A helical minibinder for Altered inheritance of mitochondria protein 41

Target, Altered inheritance of mitochondria protein 41 from Saccharomycetales (possibly one domain of it): MFASLRRFQATPGYTQFLQTLKVDLKQAMIAKNGPEKNTIKAIMATLKNREIEGAKQTDASLKKILGKMIKQRKESEQLYRKQNRADLADIELKESAFIQKYSDSIEVEAK

Starting binder, 84 residues: MKKKSEKEEKREELRELKELNKEQQKYIRNRFNRFFPDVEKKGGGGGKKPKRDIRKIFRRHKRRYRRFRRAIRKLKRRIRRRRR

Here is the predicted structure of the unmutated complex.
């Protein structure tokens, strides 16, 4: 009897995506893969924030949210590269690639 | 064995969100501090004002965790108000 019943009813794809994140987070923690762990947690935190603010829990909403996260990281990557900080730029690039993998797994339209 | 009231479940949700937010804030701050150590700290400043592009990066990172604070405040309000 969670408060989540007050939100939109989540689509099956949304619910499955959350389940996938939980499994992947556990695996990243076991493997001590810090960058992957932190990226998954960023997705989870962003989704939870948007749910509390009233965002729909649908596959389309997921794709939109992940796309914004990717854009933010690609923008940061370019700015770090301009400052000759390839080390930080590469971190942003790797995070964006990881988020893109999740985004590509969501089928909203024929891709 | 715990009897979870609706209130206790929401408090657990709030606690988890706070932890996620704090970890994200720390992770983002550590990345920025590698580039500009302590640029925001006390008045020492450390030397130079950040350039426009660097200030833009900083603003992007801060915006991420600022929204988390909004969600935490909203969830606290829901717990306190009991919803009707």
């Amino acid at each position: 009897m969670f408060a989540s019943l007050r939100r939109f009813q989540a689509t099956p794809g949304y619910t499955q995506f959350l389940q996938t994140l939980k499994v992947d987070l556990k695996q990243a923690m076991i493997a001590k893969n810090g960058p992957e762990k932190n990226t998954i947690k960023a997705i989870m935190a962003t989704l939870k924030n948007r749910e509390i603010e009233g965002a729909k829990q649908t596959d389309a909403s997921l794709k939109k949210i992940l796309g914004k996260m990717i854009k933010q990281r690609k923008e940061s990557e370019q700015l770090y590269r301009k400052q000759n900080r390839a080390d930080l730029a590469d971190i942003e690039l790797k995070e964006s690639a990881f988020i893109q993998k999740y985004s590509d797994s969501i089928e909203v339209e024929a891709k | 064995m715990k009897k979870k009231s609706e209130k206790e479940e929401k408090r657990e949700e709030l606690r988890e969100l706070k932890e996620l937010n704090k970890e994200q804030q720390k992770y983002i701050r550590n990345r920025f501090n590698r580039f500009f150590p302590d640029v925001e700290k006390k008045g020492g400043g450390g030397g130079k004002k950040p350039k426009r592009d660097i200030r833009k990066i900083f603003r992007r990172h801060k915006r991420r965790y600022r929204r988390f604070r909004r969600a935490i405040r909203k969830l606290k309000r829901r717990i306190r108000r009991r919803r009707r």

The site was mostly helical and covered two stretches of the target. The first ran from N38 to G54, with nonpolar A42, A45 and I52 among charged and polar neighbours. The second ran from Q72 to E95, with L79, Y80, L88 and I91 alongside acidic E75, E92 and E95. The binder laid two helices across both. All structures were computed, and each outcome is a prediction about binding rather than a measurement.

Each design added swaps to the current lead, initially the starting binder. Residues below belong to the binder unless assigned to the target.

Design 1, I57T/F68M/K74Q/R83Y, was predicted to bind worse. In helix 2, the smaller, polar T57 kept target Y80 but lost L79, and M68 only grazed target A45 and N49, where the phenyl ring had rested. Q74 still met target I52, position 83 stayed free, and R70 lost its salt bridge to target E53. Thinner nonpolar packing may have contributed.

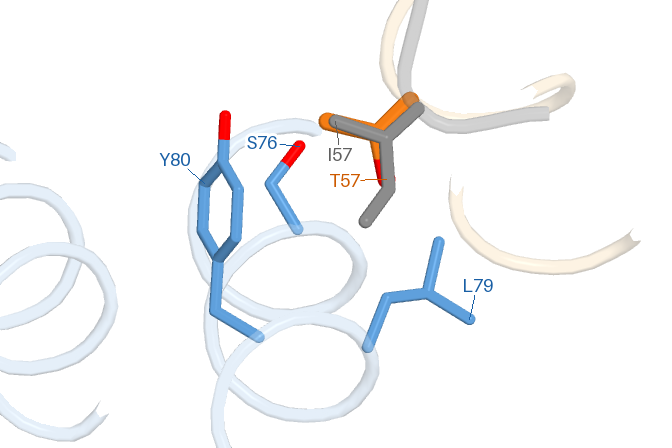
I57T is shown with the old side chain gray, the new one orange, and target S76, L79 and Y80 blue. Only one of the repeated predictions is pictured each time, with dashes for its possible hydrogen bonds; the text counts only contacts that most of the models share.

With R31P/F35M/R78M/R83Q, computed binding went down. R31 had bridged to target E92 and E95, F35 had rested on target R85 and L88, and R78 had hydrogen-bonded to the backbone of target I52. The variant could not be placed reliably, so its contacts were unknown, but proline cannot replace arginine's salt bridges.

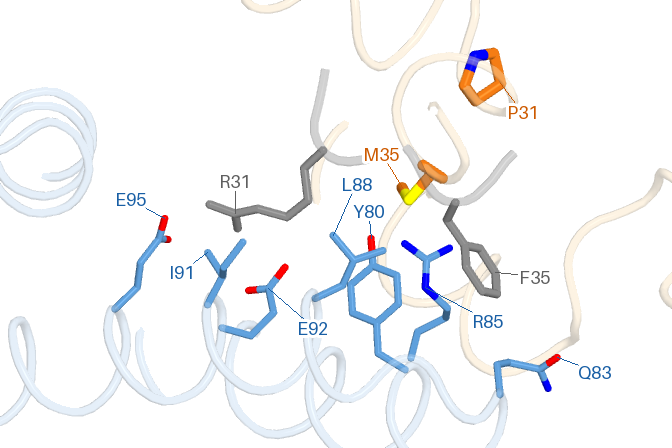
F35M and R31P are overlaid on the lead's pose near target R85, L88, E92 and E95.

R31T/F35W/D53N/R60K was expected to be a weaker binder. Its position on the target was uncertain. Neutral side chains replaced R31 and D53, the latter a partner of target K82, so lost charge pairing was a plausible cause, though inseparable from the other swaps.

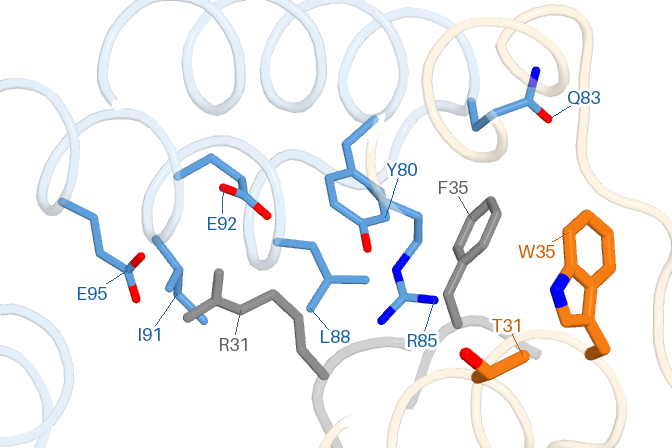
F35W and R31T are overlaid on the lead's pose beside target R85, L88, E92 and E95.

Design 4, L17E/R64Y/R70F/A71H, was predicted to bind far worse. L17 had lain against target K48, little A71 against target N49 and I52, and R70 had paired with target E53. No dependable arrangement emerged. Removing R64's positive charge from beside target R73 may have been outweighed by crowding at 71 or the loss of those contacts.

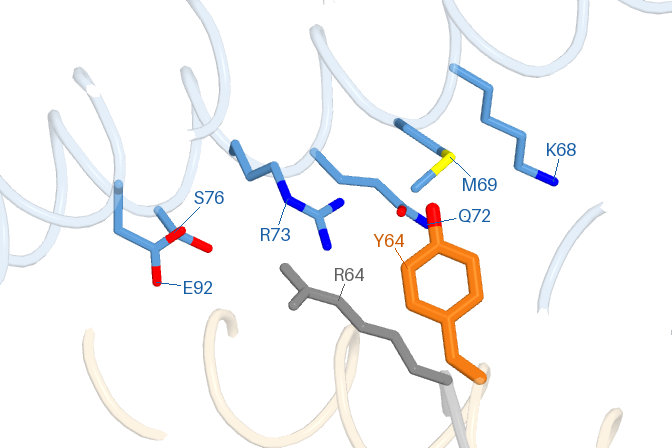
R64Y is superimposed on the lead's pose among target Q72, R73, S76 and E92.

For L20A/F35I/I57Y/R60K, computed binding fell sharply. Alanine shortened the side chain that had covered target K41 and A45, while tyrosine added bulk where I57 had met target L79 and Y80. A gap in one place and crowding in another were possible, but the complex was too uncertain to tell.

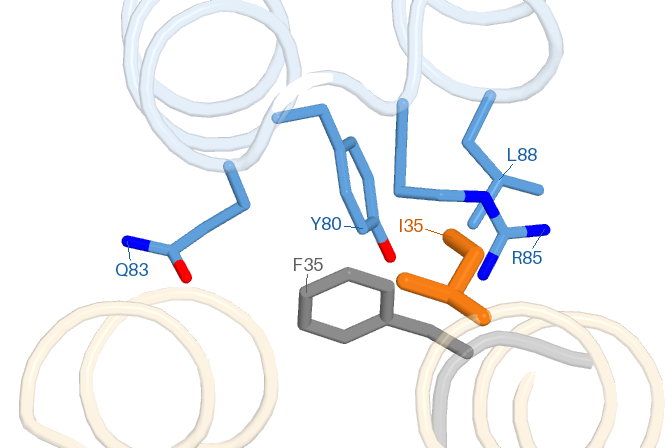
F35I is superimposed on the lead's pose near target Y80, Q83, R85 and L88.

L20A/R31E/R83Q was predicted to be very damaging. Besides trimming L20, it reversed the charge facing target E92 and E95, probably turning attraction into repulsion. R83 had held no lasting contact, and the variant's placement was unresolved.

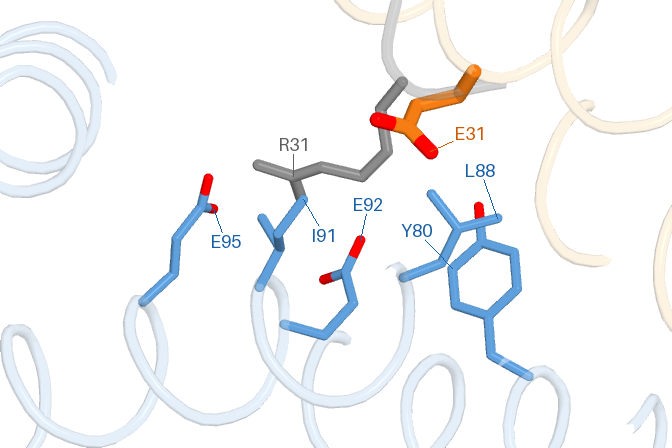
R31E is shown with target L88, I91, E92 and E95.

Design 7, L17Y/E23D/H61P, was expected to be a much weaker binder. E23 had formed a salt bridge with target K41, and H61 a hydrogen bond with target Y80. Aspartate has less reach, proline cannot supply that hydrogen bond, and tyrosine needs more room than L17. Without a trustworthy complex, all remained possible causes.

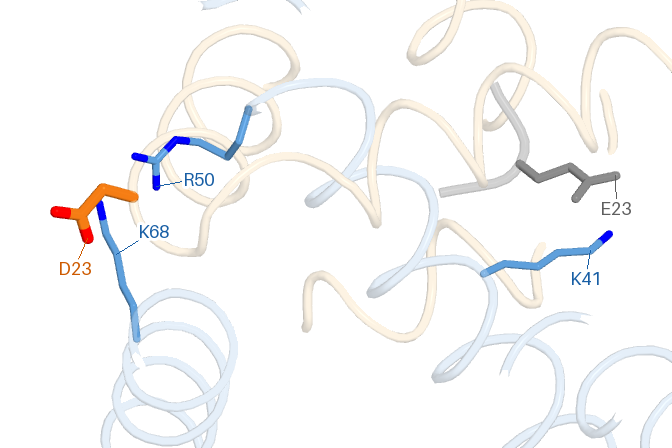
E23D is laid onto the lead's pose with target K41, R50 and K68.

Computed binding for L17Q/L20Y/R34V/R83W dropped steeply. Neither arginine had been in regular contact, whereas the two leucines had formed a nonpolar strip against target K41, A45 and K48. Polar glutamine and bulky tyrosine may have spoiled that strip, although their contacts could not be established.

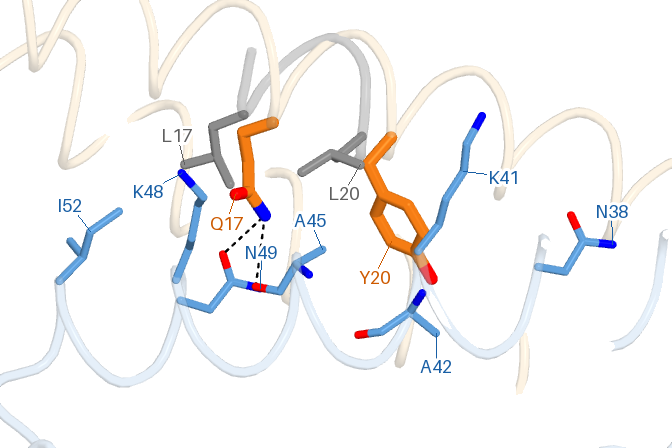
L20Y and L17Q appear with target K41, A45, K48, N49 and I52.

L20R/Q24F/H61I was predicted to bind much worse. It put a positive charge where L20 had touched target K41, and removed the groups through which Q24 had bonded to the backbone of target N38 and H61 to target Y80. Either change might explain why no clear binding position emerged.

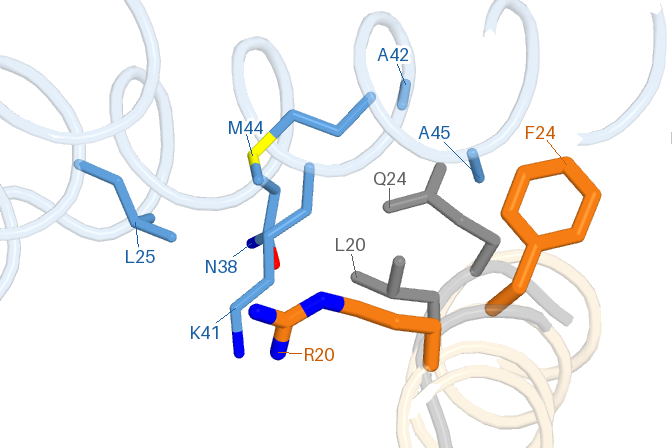
Q24F and L20R are laid onto the lead's pose near target N38, K41, A42 and A45.

Design 10, E9I/K49E/I54L/I57L, was predicted to bind better. L57 retained target L79 and Y80 and also reached S76, while L54 gave up the contact with target Q83. Positions 9 and 49 stayed off the interface. Leucine branches farther from the backbone than isoleucine and may have fitted this patch better, though no swap was isolated. All four were carried forward in what became the current lead.

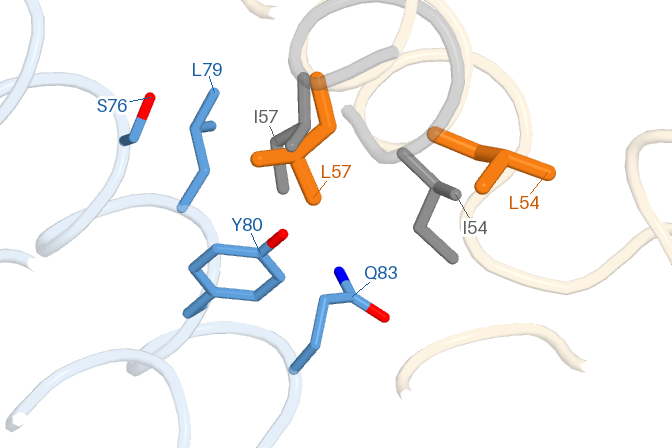
I57L and I54L are shown with target S76, L79, Y80 and Q83.

Y27W/H61S/R78Y/R81V sent computed binding far down. In the current lead, Y27 had hydrogen-bonded to target E95, while H61 and R78 had each combined a hydrogen bond with packing, on target Y80 and I52 respectively. Tryptophan lacks the hydroxyl and serine is much shorter than histidine, so some of these contacts probably suffered, but the new arrangement was unclear.

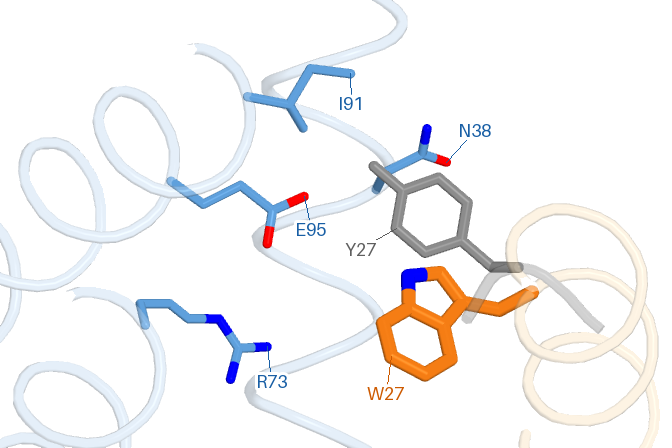
Y27W appears with target N38, R73, I91 and E95.

Design 12, Q24A/F35L/D53H/R64N, was expected to be a far weaker binder. Q24 had touched target A42, and F35 had sat among target Y80, Q83, R85 and L88. D53 had paired with target K82, while R64 in this lead bonded to target S76 and E92. The variant had no reliable placement, perhaps because so many contacts changed together.

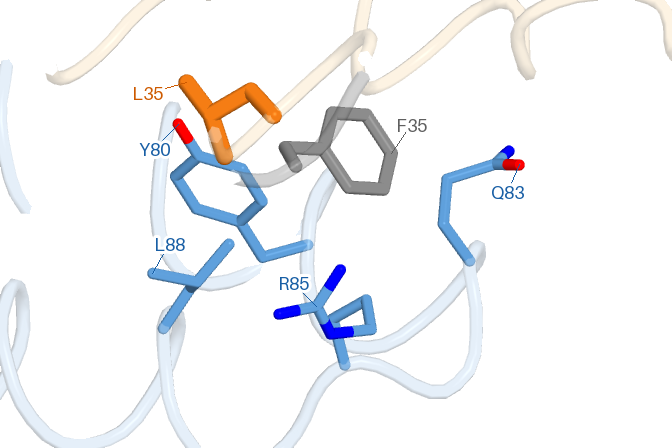
F35L is overlaid on the lead's pose beside target Y80, Q83, R85 and L88.

R64H/L75M/R81Q was predicted to be damaging. H64 merely brushed target T46 and Q72, losing arginine's bonds to target S76 and E92. R60 exchanged its salt bridge with target E75 for a hydrogen bond to target S76. M75 still met target I52, and position 81 stayed free. The lost bonds may have mattered, but their share was uncertain.

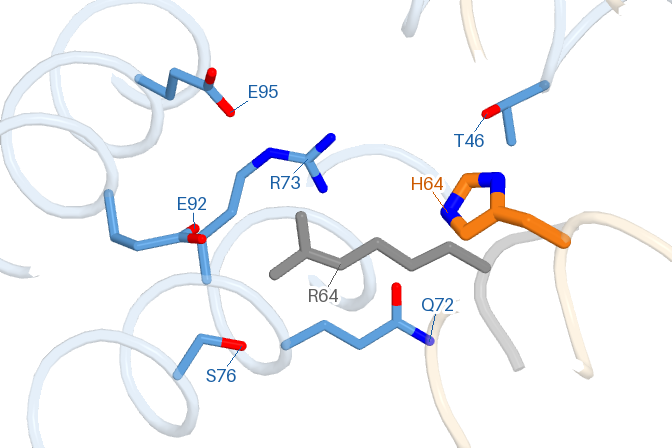
R64H is shown among target T46, Q72, R73, S76 and E92.

With N21H/F32Y/D53A/R60K, computed binding went down a long way. N21 had hydrogen-bonded to target N49, F32 had skimmed target Y80, and D53 and R60 had paired with target K82 and E75. Alanine removed one charge, and histidine and lysine may have missed the old bonding geometry, though no credible complex was available to check.

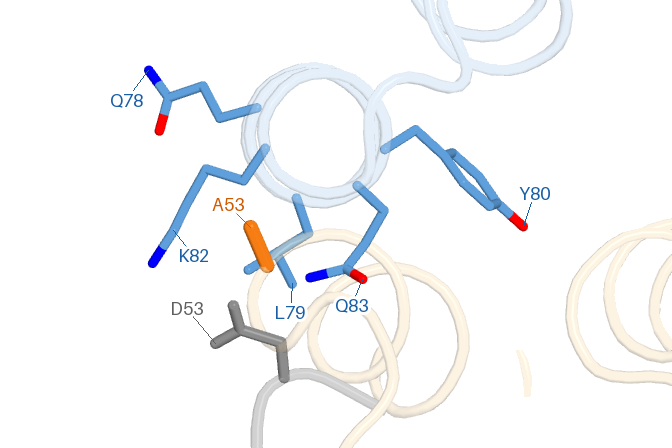
D53A is superimposed on the lead's pose near target L79, K82 and Q83.

Design 15, L20M/Y27P/R64M/R81K, was predicted to be tolerated, with binding about unchanged, and the current lead stayed. M20 kept target M44 and A45 and traded K41 for K48. P27 still touched target N38 but lost the bond to E95, and M64 left the interface. R60 again switched from target E75 to S76, so losing the salt bridges at 60 and 64 did not by itself explain design 13. New packing by Q24 on target A45 and R34 on target L88 may have compensated here.

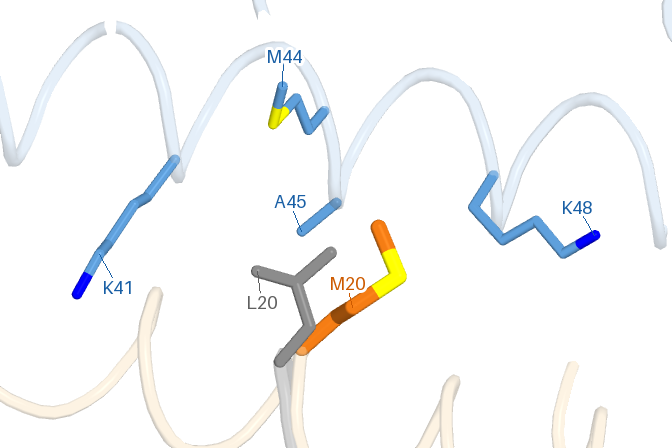
L20M appears with target K41, M44, A45 and K48.

K10L/L17I/F35L was predicted to bind far better. I17 kept target K48 and I52 and added N49. Nearby, E13, L20 and Q24 gained packing on target I52, K48 and A45 respectively, although L20, L57 and R64 lost it on target M44, S76 and R73. L35 retained only target L88, and L10 made no lasting contact. Helix 1 may have settled more snugly, but the contacts did not fully explain so large a gain, and F35L had also appeared in design 12. All three swaps were kept.

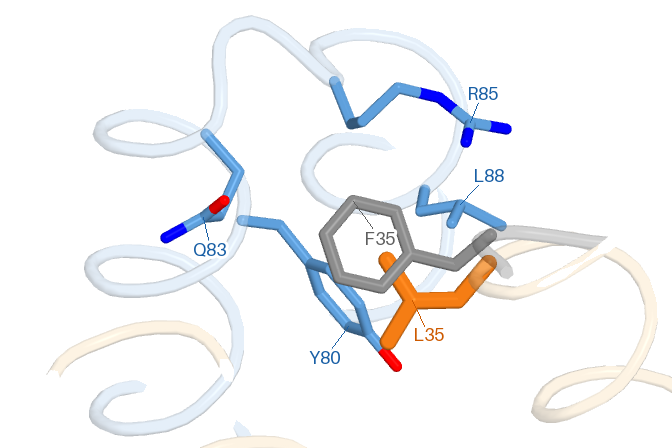
F35L is shown with target Y80, Q83, R85 and L88.

The best design overall was design 16, which carried E9I/K10L/L17I/F35L/K49E/I54L/I57L and was predicted to bind far better than the start.

Final binder: MKKKSEKEILREELREIKELNKEQQKYIRNRFNRLFPDVEKKGGGGGKEPKRDLRKLFRRHKRRYRRFRRAIRKLKRRIRRRRR

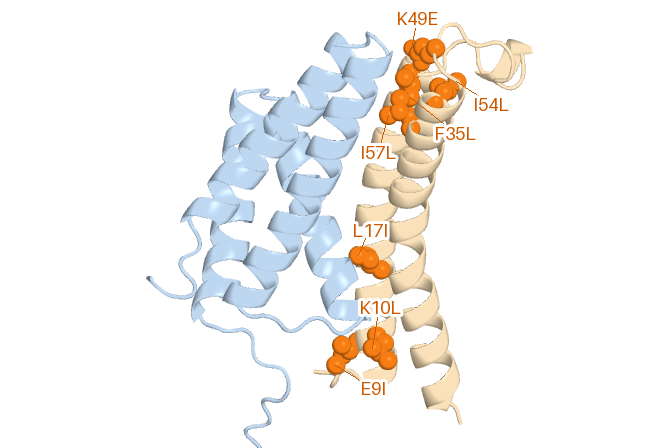
The whole final complex is shown with the target pale blue, the binder pale orange and the side chains changed from the start as orange spheres.

Because swaps always came in groups, the target's preferences remain inferences. The predictions favored medium-sized aliphatic side chains at the packing positions: isoleucine at 17 against target K48, N49 and I52, leucine at 20 by target K48 (with methionine tolerated), leucine at 35 on target L88, and leucine at 57 on target L79 and Y80. F68, A71 and L75 completed the cover over target A45 and I52.

Around these, the predictions favored complementary charges and hydrogen bonds: acidic E13 and E23 for target K48 and K41, arginine at 31 for target E92 and E95, arginines at 34, 60 and 67 for target D87, E75 and E53, and N21 and H61 for target N49 and Y80. The bonds made by Y27 and R64 were dispensable in one combination. The changes to avoid, seen only in designs predicted to bind worse, were polar or aromatic residues at 17, tiny, aromatic or charged ones at 20, threonine or tyrosine at 57, and the replacements tried for Q24, R31, D53, R60 and H61.